Student: The target is a putative aryl-alcohol dehydrogenase from Paraburkholderia, possibly just one domain of it, and the design is a 74-residue minibinder.

Target sequence: MIVALGTGSIAAAADHEGGECRIVGGYGFPSGDEASGAWLGVRAIVHAQHALDGRGPNDDFAQALLAHVGASDRDALTVWLCEANQTAYASLARVVIAHRTHPFAARLLGAAGVEIGKMIAALDPSASLPIALCGGLGAPLREYVPQAYQPRLREPLADSAHGGLRLAQREAGRLAGEG

Starting binder: SSPLETLMMMFIAYNVTGDKEIYKESLKNYAQALKDNGQTEDLKRFVKHLKRLNRDFGVVDEDFLEEVEEIANQ

This is the structural model for those sequences.
Amino acid sequence: MIVALGTGSIAAAADHEGGECRIVGGYGFPSGDEASGAWLGVRAIVHAQHALDGRGPNDDFAQALLAHVGASDRDALTVWLCEANQTAYASLARVVIAHRTHPFAARLLGAAGVEIGKMIAALDPSASLPIALCGGLGAPLREYVPQAYQPRLREPLADSAHGGLRLAQREAGRLAGEG
Amino acid sequence: SSPLETLMMMFIAYNVTGDKEIYKESLKNYAQALKDNGQTEDLKRFVKHLKRLNRDFGVVDEDFLEEVEEIANQ
């Protein structure tokens, strides 16, 4: 099975016998894409907002978030927030990871790990499949995956160039032959 | 299999093999098969799903996405 973690997120497993693909998550931003860059970024920028208006500490993490978006005050941040798209929010994920020891960043990354665990459990209730974390956030988020899943984590396998082609050829044959 | 399920089968295969050219060939072949079968709504959904998947994970370039979209527009 794979859990793809990038700007968005989606988990999937292929059934070897049926050629069926099971999908968990991947409904998109803003309501879905749990543990993705955009999911982390939209939650992380709240820390910078609270730093600027006095609801939270104006600490190194807040300053790093503000520097990343190029905002020095509330007016500049408000403009950025009005214009920000999913990719803009996702760009903040590297700041969250760089500040992983900060209490707020640590809680966000821990919550991302919980969401990854939920996707794994829903996709493989028998707990029997090897798990590949894919996408640009796969490696940085690996340590936040719940301990129960850590023995099942594997590097993405490049075991056969023909495996992927056979699945695609089989689906194309279904369209041509079956209707 | 829905367009999204078929796309995810190809994406899993790409992540297993690392073979970008086979992935791209499979995407175009599937889009062309949907077109040839007259499955116009499925082809539109496929293109939308592919664009979103590529925005999120960045495997193929914009020129390739345009090639696939051109199949849908014919």

What is the site like?

Tutor: The binder's first helix lies across nonpolar strand residues of the target, including Ile2, Ile10, Ala12 and Ile23. Its second helix touches target Leu175, and its third meets the loops around target Thr7 and Tyr27. All structures and binding outcomes here are computational estimates, and none has been measured.

Student: Tell me what F11K with T17A does to affinity for the target.

Tutor: It lowers predicted affinity sharply, so the starting design remains the incumbent, our best so far. Binder Phe11 rests against target Ile2, while binder Thr17 only grazes target Ala161. The variant has no reliable pose to inspect, but a charged lysine is plausibly a poor partner for isoleucine.

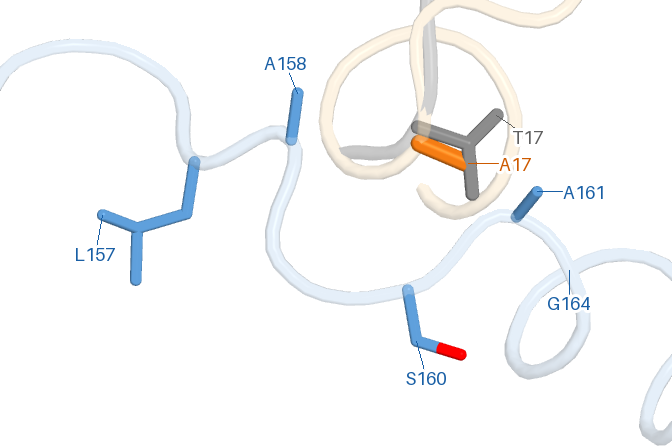
T17A overlaid on the earlier pose, with the old side chain gray, the new one orange, and target residues including Leu157 and Ala161 blue. Dashes in these pictures mark polar contacts in a single prediction; the discussion ignores those that don't recur across predictions.

Student: Is binding diminished in the N15L, R55Y variant?

Tutor: Yes, predicted binding is greatly diminished. Leu15 keeps the asparagine's contact with target Cys134. Tyr55 trades the arginine's hydrogen bond to target Gln86 for packing there and a bond to target Thr87. Binder Asp56 picks up the bond to Gln86, but binder Phe11 and Ile12 lose target Ile2 and Ala13, respectively. That looser packing may be the cost.

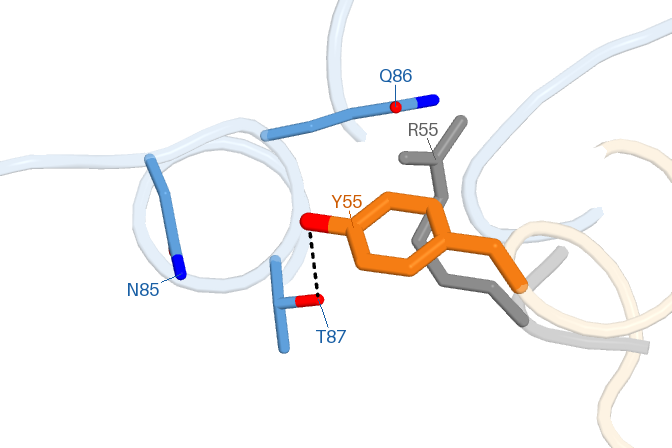
R55Y beside target Asn85, Gln86 and Thr87.

Student: Is binding lost with M8F and R52Q?

Tutor: Yes, predicted binding declines steeply, and no dependable pose emerges. In the incumbent, Met8 nestles among target Ile10, Ala12 and Ile23, and Arg52 hydrogen-bonds to the backbone of target Gly26 and Tyr27. A rigid ring might fit badly, or the shorter glutamine might fall short.

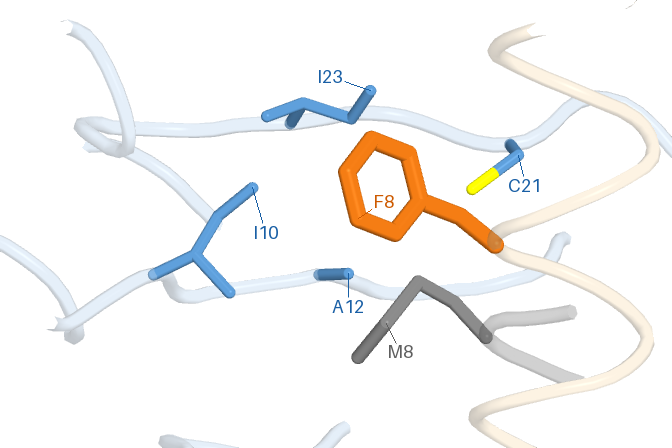
M8F with target Ile10, Ala12, Cys21 and Ile23.

Student: Tell me what F11N with F57R does to affinity.

Tutor: It lowers it greatly in the prediction, again leaving the pose uncertain. Binder Phe11 covers target Ile2, and binder Phe57 lies against target Ala4, Leu5, Gly6, Gly8 and Ile10. Polar replacements probably suit these surfaces poorly, though their effects can't be separated.

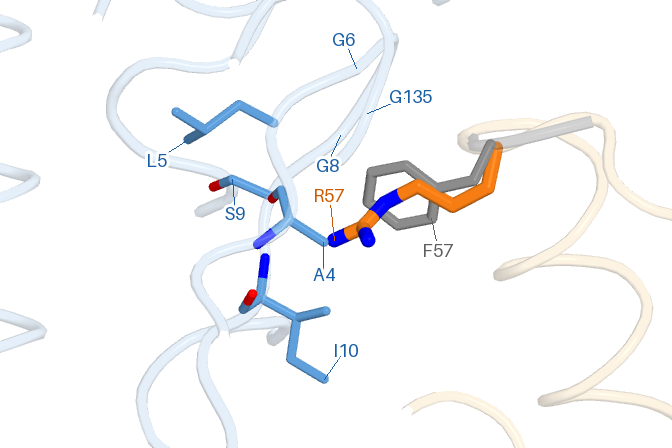
F57R overlaid on the earlier pose, near target Ala4, Leu5, Gly6 and Ile10.

Student: Is binding diminished in the S1E, D56L variant?

Tutor: Yes, the computed drop is large. Binder Ser1 hardly touches the target, whereas Glu1 sits near the like charge of target Glu20. Leu56 removes the aspartate's own charge conflict with target Asp33 and keeps the backbone hydrogen bond to target Thr7. However, binder Arg55 loses its bond to target Gln86, and leucine's side chain can't supply another.

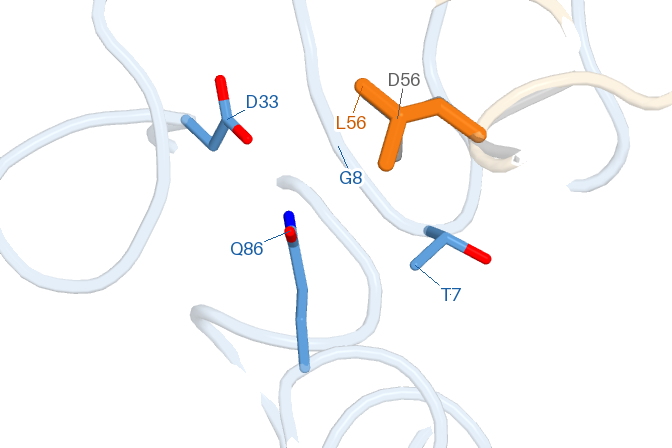
D56L among target Thr7, Gly8, Asp33 and Gln86.

Student: Is binding lost with V16W and D56N?

Tutor: No, predicted binding is gained, and this variant becomes the incumbent. Binder Val16 only brushes target Leu157, but Trp16 spreads over target Ile2, Pro130, Ile131, Ala132, Arg154, Pro156 and Ala161. Neutral Asn56 removes the like charge near target Asp33, keeps the backbone bond to target Thr7, and hydrogen-bonds to target Gln86 in place of binder Arg55. Either mutation, or both, could explain the gain.

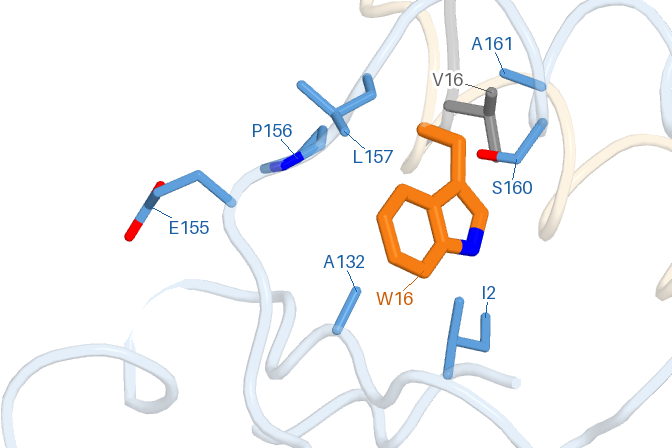
V16W with target Ile2, Ala132, Pro156, Leu157 and Ala161.

Student: Tell me what M10Q with I12V does to affinity.

Tutor: It leaves predicted affinity about unchanged, so the incumbent stays. Gln10 gives up the methionine's contact with target Ala168. Val12 keeps the isoleucine's packing on target Ile2 and Ala12 but no longer reaches target Ala13. Those lost contacts seem dispensable.

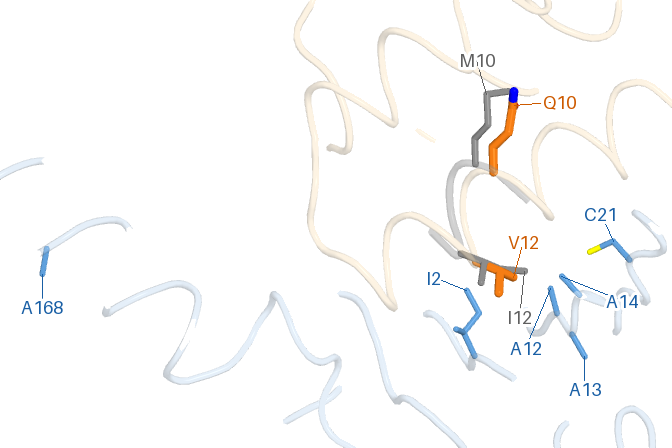
I12V and M10Q with target Ile2, Ala12, Ala13 and Ala168.

Student: Is binding diminished in the S1N, N37V variant?

Tutor: No, it is essentially undiminished in the model, though not enhanced, so neither mutation is kept. Asn1 bonds to the backbone of target Gly19, as Ser1 does in the incumbent. Val37 loses the asparagine's hydrogen bond to target Gly179 but packs against that residue and target Leu175, suggesting the bond matters little.

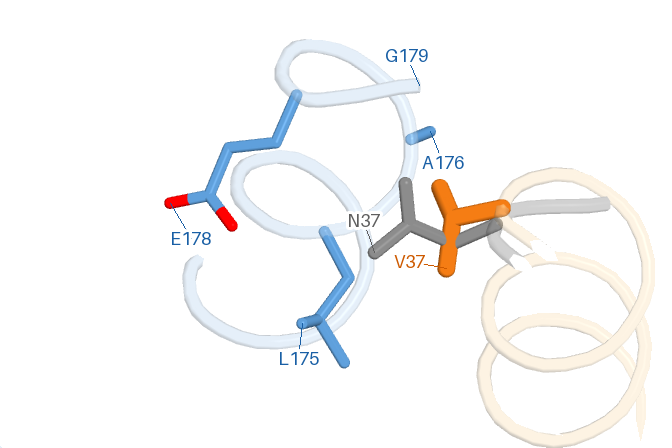
N37V near target Leu175 and Gly179.

Student: Is binding lost with I12W and N56H?

Tutor: No, predicted binding is preserved at about the incumbent's level, and the incumbent stands. Trp12 keeps the isoleucine's contact with target Ile2 and exchanges target Ala12 and Ala13 for Met1, Ala14, Ala161 and Gly164. His56, like the asparagine, hydrogen-bonds to target Thr7 and Gln86. Position 12 apparently accepts nonpolar side chains of quite different sizes.

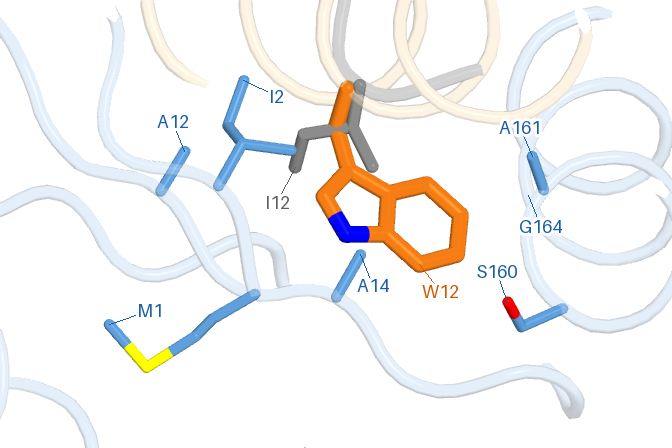
I12W with target Met1, Ile2, Ala14, Ala161 and Gly164.

Student: Tell me what M8F with I22M does to affinity.

Tutor: It lowers modelled affinity a great deal. Phe8 keeps the methionine's contacts with target Ile10 and Ile23 but swaps target Ala12 for Cys21, and binder Leu4 loses target Ile23. Met22 retains the isoleucine's contact with target Leu165 and adds target His162. Both trials containing M8F fare badly, which casts suspicion on the ring, although it never appears alone.

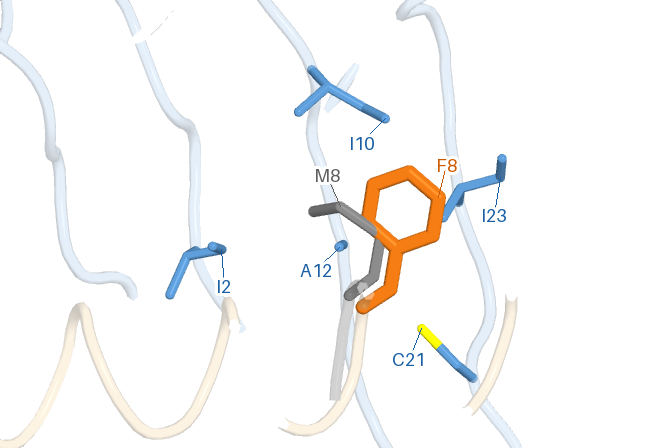
M8F among target Ile10, Ala12, Cys21 and Ile23.

Student: Is binding diminished in the E5W, Y30M variant?

Tutor: Yes, heavily, according to the prediction. Binder Glu5 touches target Cys21 and sits near the like charge of target Glu20. Trp5 removes that conflict, packs on both and bonds to the backbone of target Gly19. Met30 keeps the tyrosine's contacts with target Ala172 and Leu175. Yet binder Leu4 loses target Ile23, and binder Met8 loses target Ile10 and Ala12. I infer that the new contacts don't repay this disrupted packing.

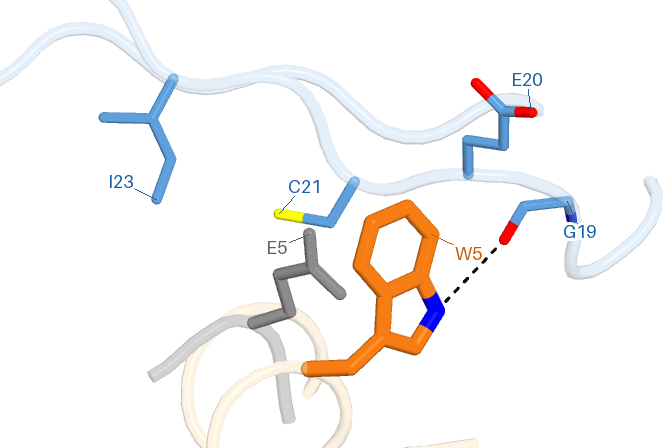
E5W beside target Gly19, Glu20 and Cys21.

Student: Is binding lost with W16M and L34Y?

Tutor: No, it's roughly preserved in the model, and we keep the incumbent. Met16 only skims target Ile2, Ala132 and Leu157, giving up the tryptophan's broad packing, and Tyr34 loses the leucine's contact with target Leu175. The contacts don't explain why so little changes, which cautions against crediting Trp16 alone for the earlier gain.

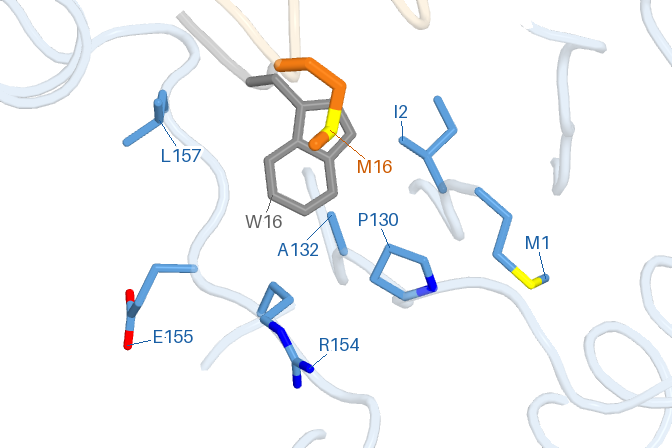
W16M near target Ile2, Pro130, Ala132 and Leu157.

Student: Tell me what M10L with N37E does to affinity.

Tutor: It leaves computed affinity much the same, so neither is carried forward. Leu10 just grazes target Ala168, where methionine packs. Glu37 loses the asparagine's bond to target Gly179 and only brushes target Ala176. Both binder positions again look tolerant.

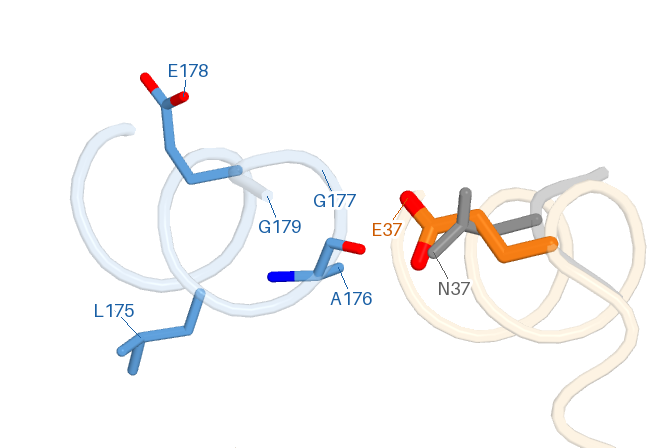
N37E near target Leu175, Ala176 and Gly179.

Student: Is binding diminished in the M9R, M10F variant?

Tutor: No, predicted binding is enhanced, and both mutations join the incumbent. Binder Met9 touches target Cys21 and Glu171. Arg9 keeps Cys21, trades Glu171 for target Ala14, and hydrogen-bonds to the backbone of target Gly19. Arginine can pack with its long stem while donating a bond from its tip. Phe10 loses target Ala168 and makes no lasting contact, so Arg9 is the likelier contributor, though no variant isolates it.

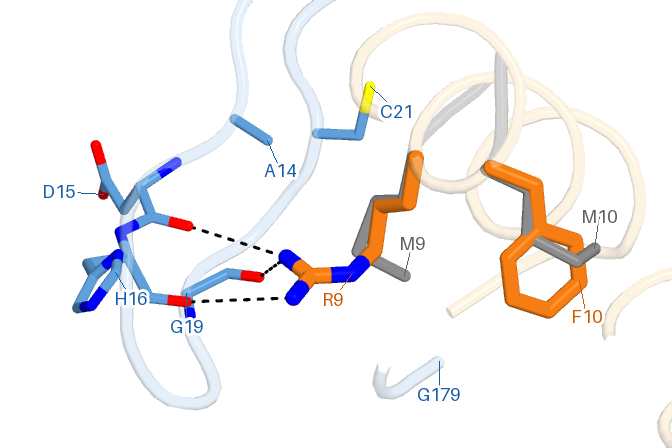
M9R and M10F with target Ala14, Gly19 and Cys21, the old binder overlaid on the new pose.

Student: Is binding lost with R9H and N56S?

Tutor: Yes, predicted binding declines. His9 keeps the arginine's bond to target Gly19 and its contact with Cys21, but loses target Ala14. Ser56 still bonds to target Thr7 and adds a bond to the target's Gly8 backbone, but loses Gln86. Binder Phe57 also slips off target Gly8 and Ser9. Shorter side chains may cost useful reach at either position.

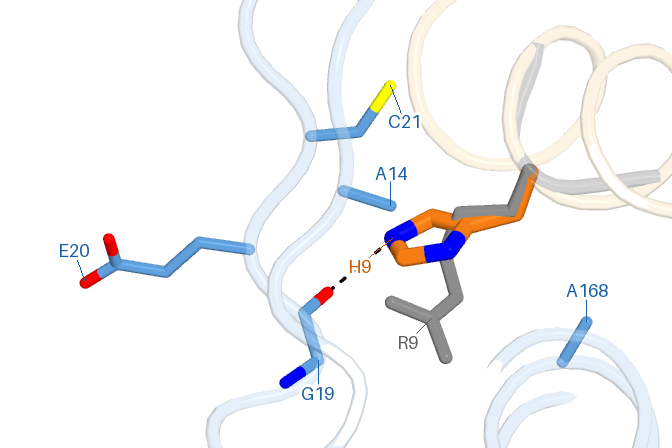
R9H with target Ala14, Gly19 and Cys21, the old binder overlaid on the new pose.

Student: Tell me what F11Y with R52Y does to affinity.

Tutor: It lowers predicted affinity sharply. Tyr11 keeps the phenylalanine's contact with target Ile2 but loses target Ala4. Tyr52 gives up the arginine's bond to the backbone of target Tyr27, instead packing on target Gly28 and bonding to the Phe29 backbone and Asp33. The added hydroxyl at 11 may suit a nonpolar patch poorly, and position 52 loses a positive charge near an acidic residue.

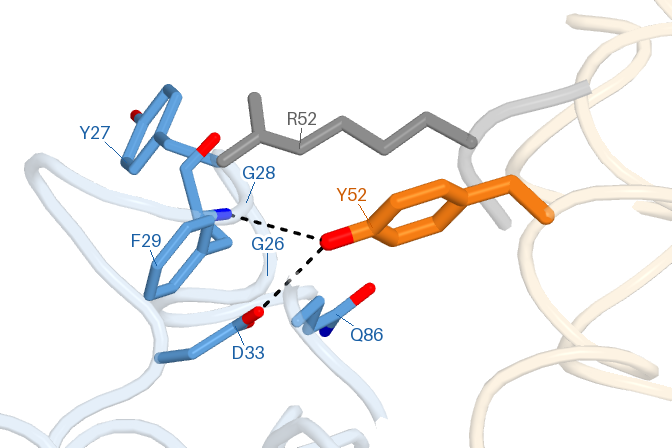
R52Y with target Tyr27, Gly28, Phe29 and Asp33.

Student: Is binding diminished in the R9Y, R52L variant?

Tutor: Yes, modelled binding is diminished. Tyr9 packs on target Ala14, Gly19 and Ala168 but loses the arginine's hydrogen bond to Gly19 and its contact with Cys21. Leu52 loses the bond to target Tyr27 and finds no stable contact. Giving up these bonds to the target's backbone is a plausible cause.

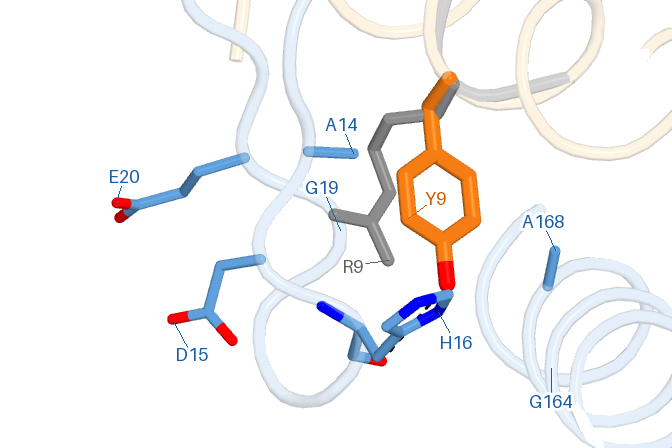
R9Y with target Ala14, Gly19 and Ala168, the old binder overlaid on the new pose.

Student: Which design comes out best overall?

Tutor: The one carrying M9R, M10F, V16W and D56N. It is predicted to bind far better than the start, with a confidently modelled interface.

Final binder: SSPLETLMRFFIAYNWTGDKEIYKESLKNYAQALKDNGQTEDLKRFVKHLKRLNRNFGVVDEDFLEEVEEIANQ

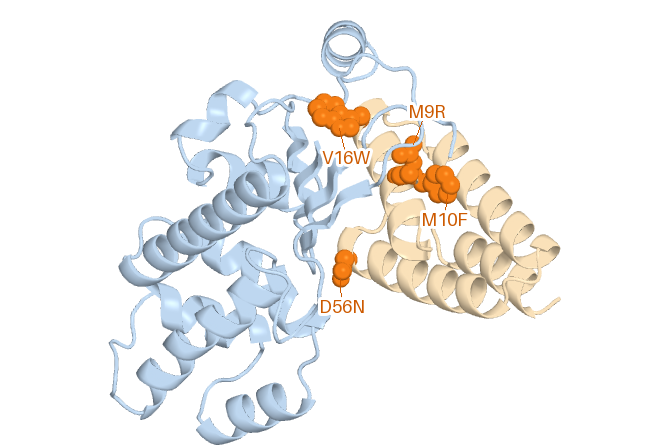
The final complex, with the target pale blue, the binder pale orange, and side chains that differ from the start as orange spheres.

Student: So what does this target want from a binder?

Tutor: The predictions favor a nonpolar face on the first helix: Leu4 against target Ile23, flexible Met8 among target Ile10, Ala12 and Ile23, Phe11 on target Ile2 and Ala4, and a hydrophobic residue at 12. Binder Asn15 touches target Cys134, and Trp16 covers the patch around target Pro130 and Pro156, though a methionine variant does about as well. On the third helix, Phe57 lies along the target's stretch from Ala4 to Ile10.

Around that packing, they favor long hydrogen-bond donors, Arg9 and Arg52, reaching the backbone of target Gly19 and Tyr27. Binder position 56 seems best served by asparagine or histidine, which reach target Gln86 without placing a negative charge near target Asp33. Binder positions 10 and 37 are permissive.

Because the mutations come in pairs, the warnings are inferences. The predictions argue against a ring at binder position 8, polar groups at 11 or 57, replacing Arg52, and adding contacts at the expense of the first helix's existing packing.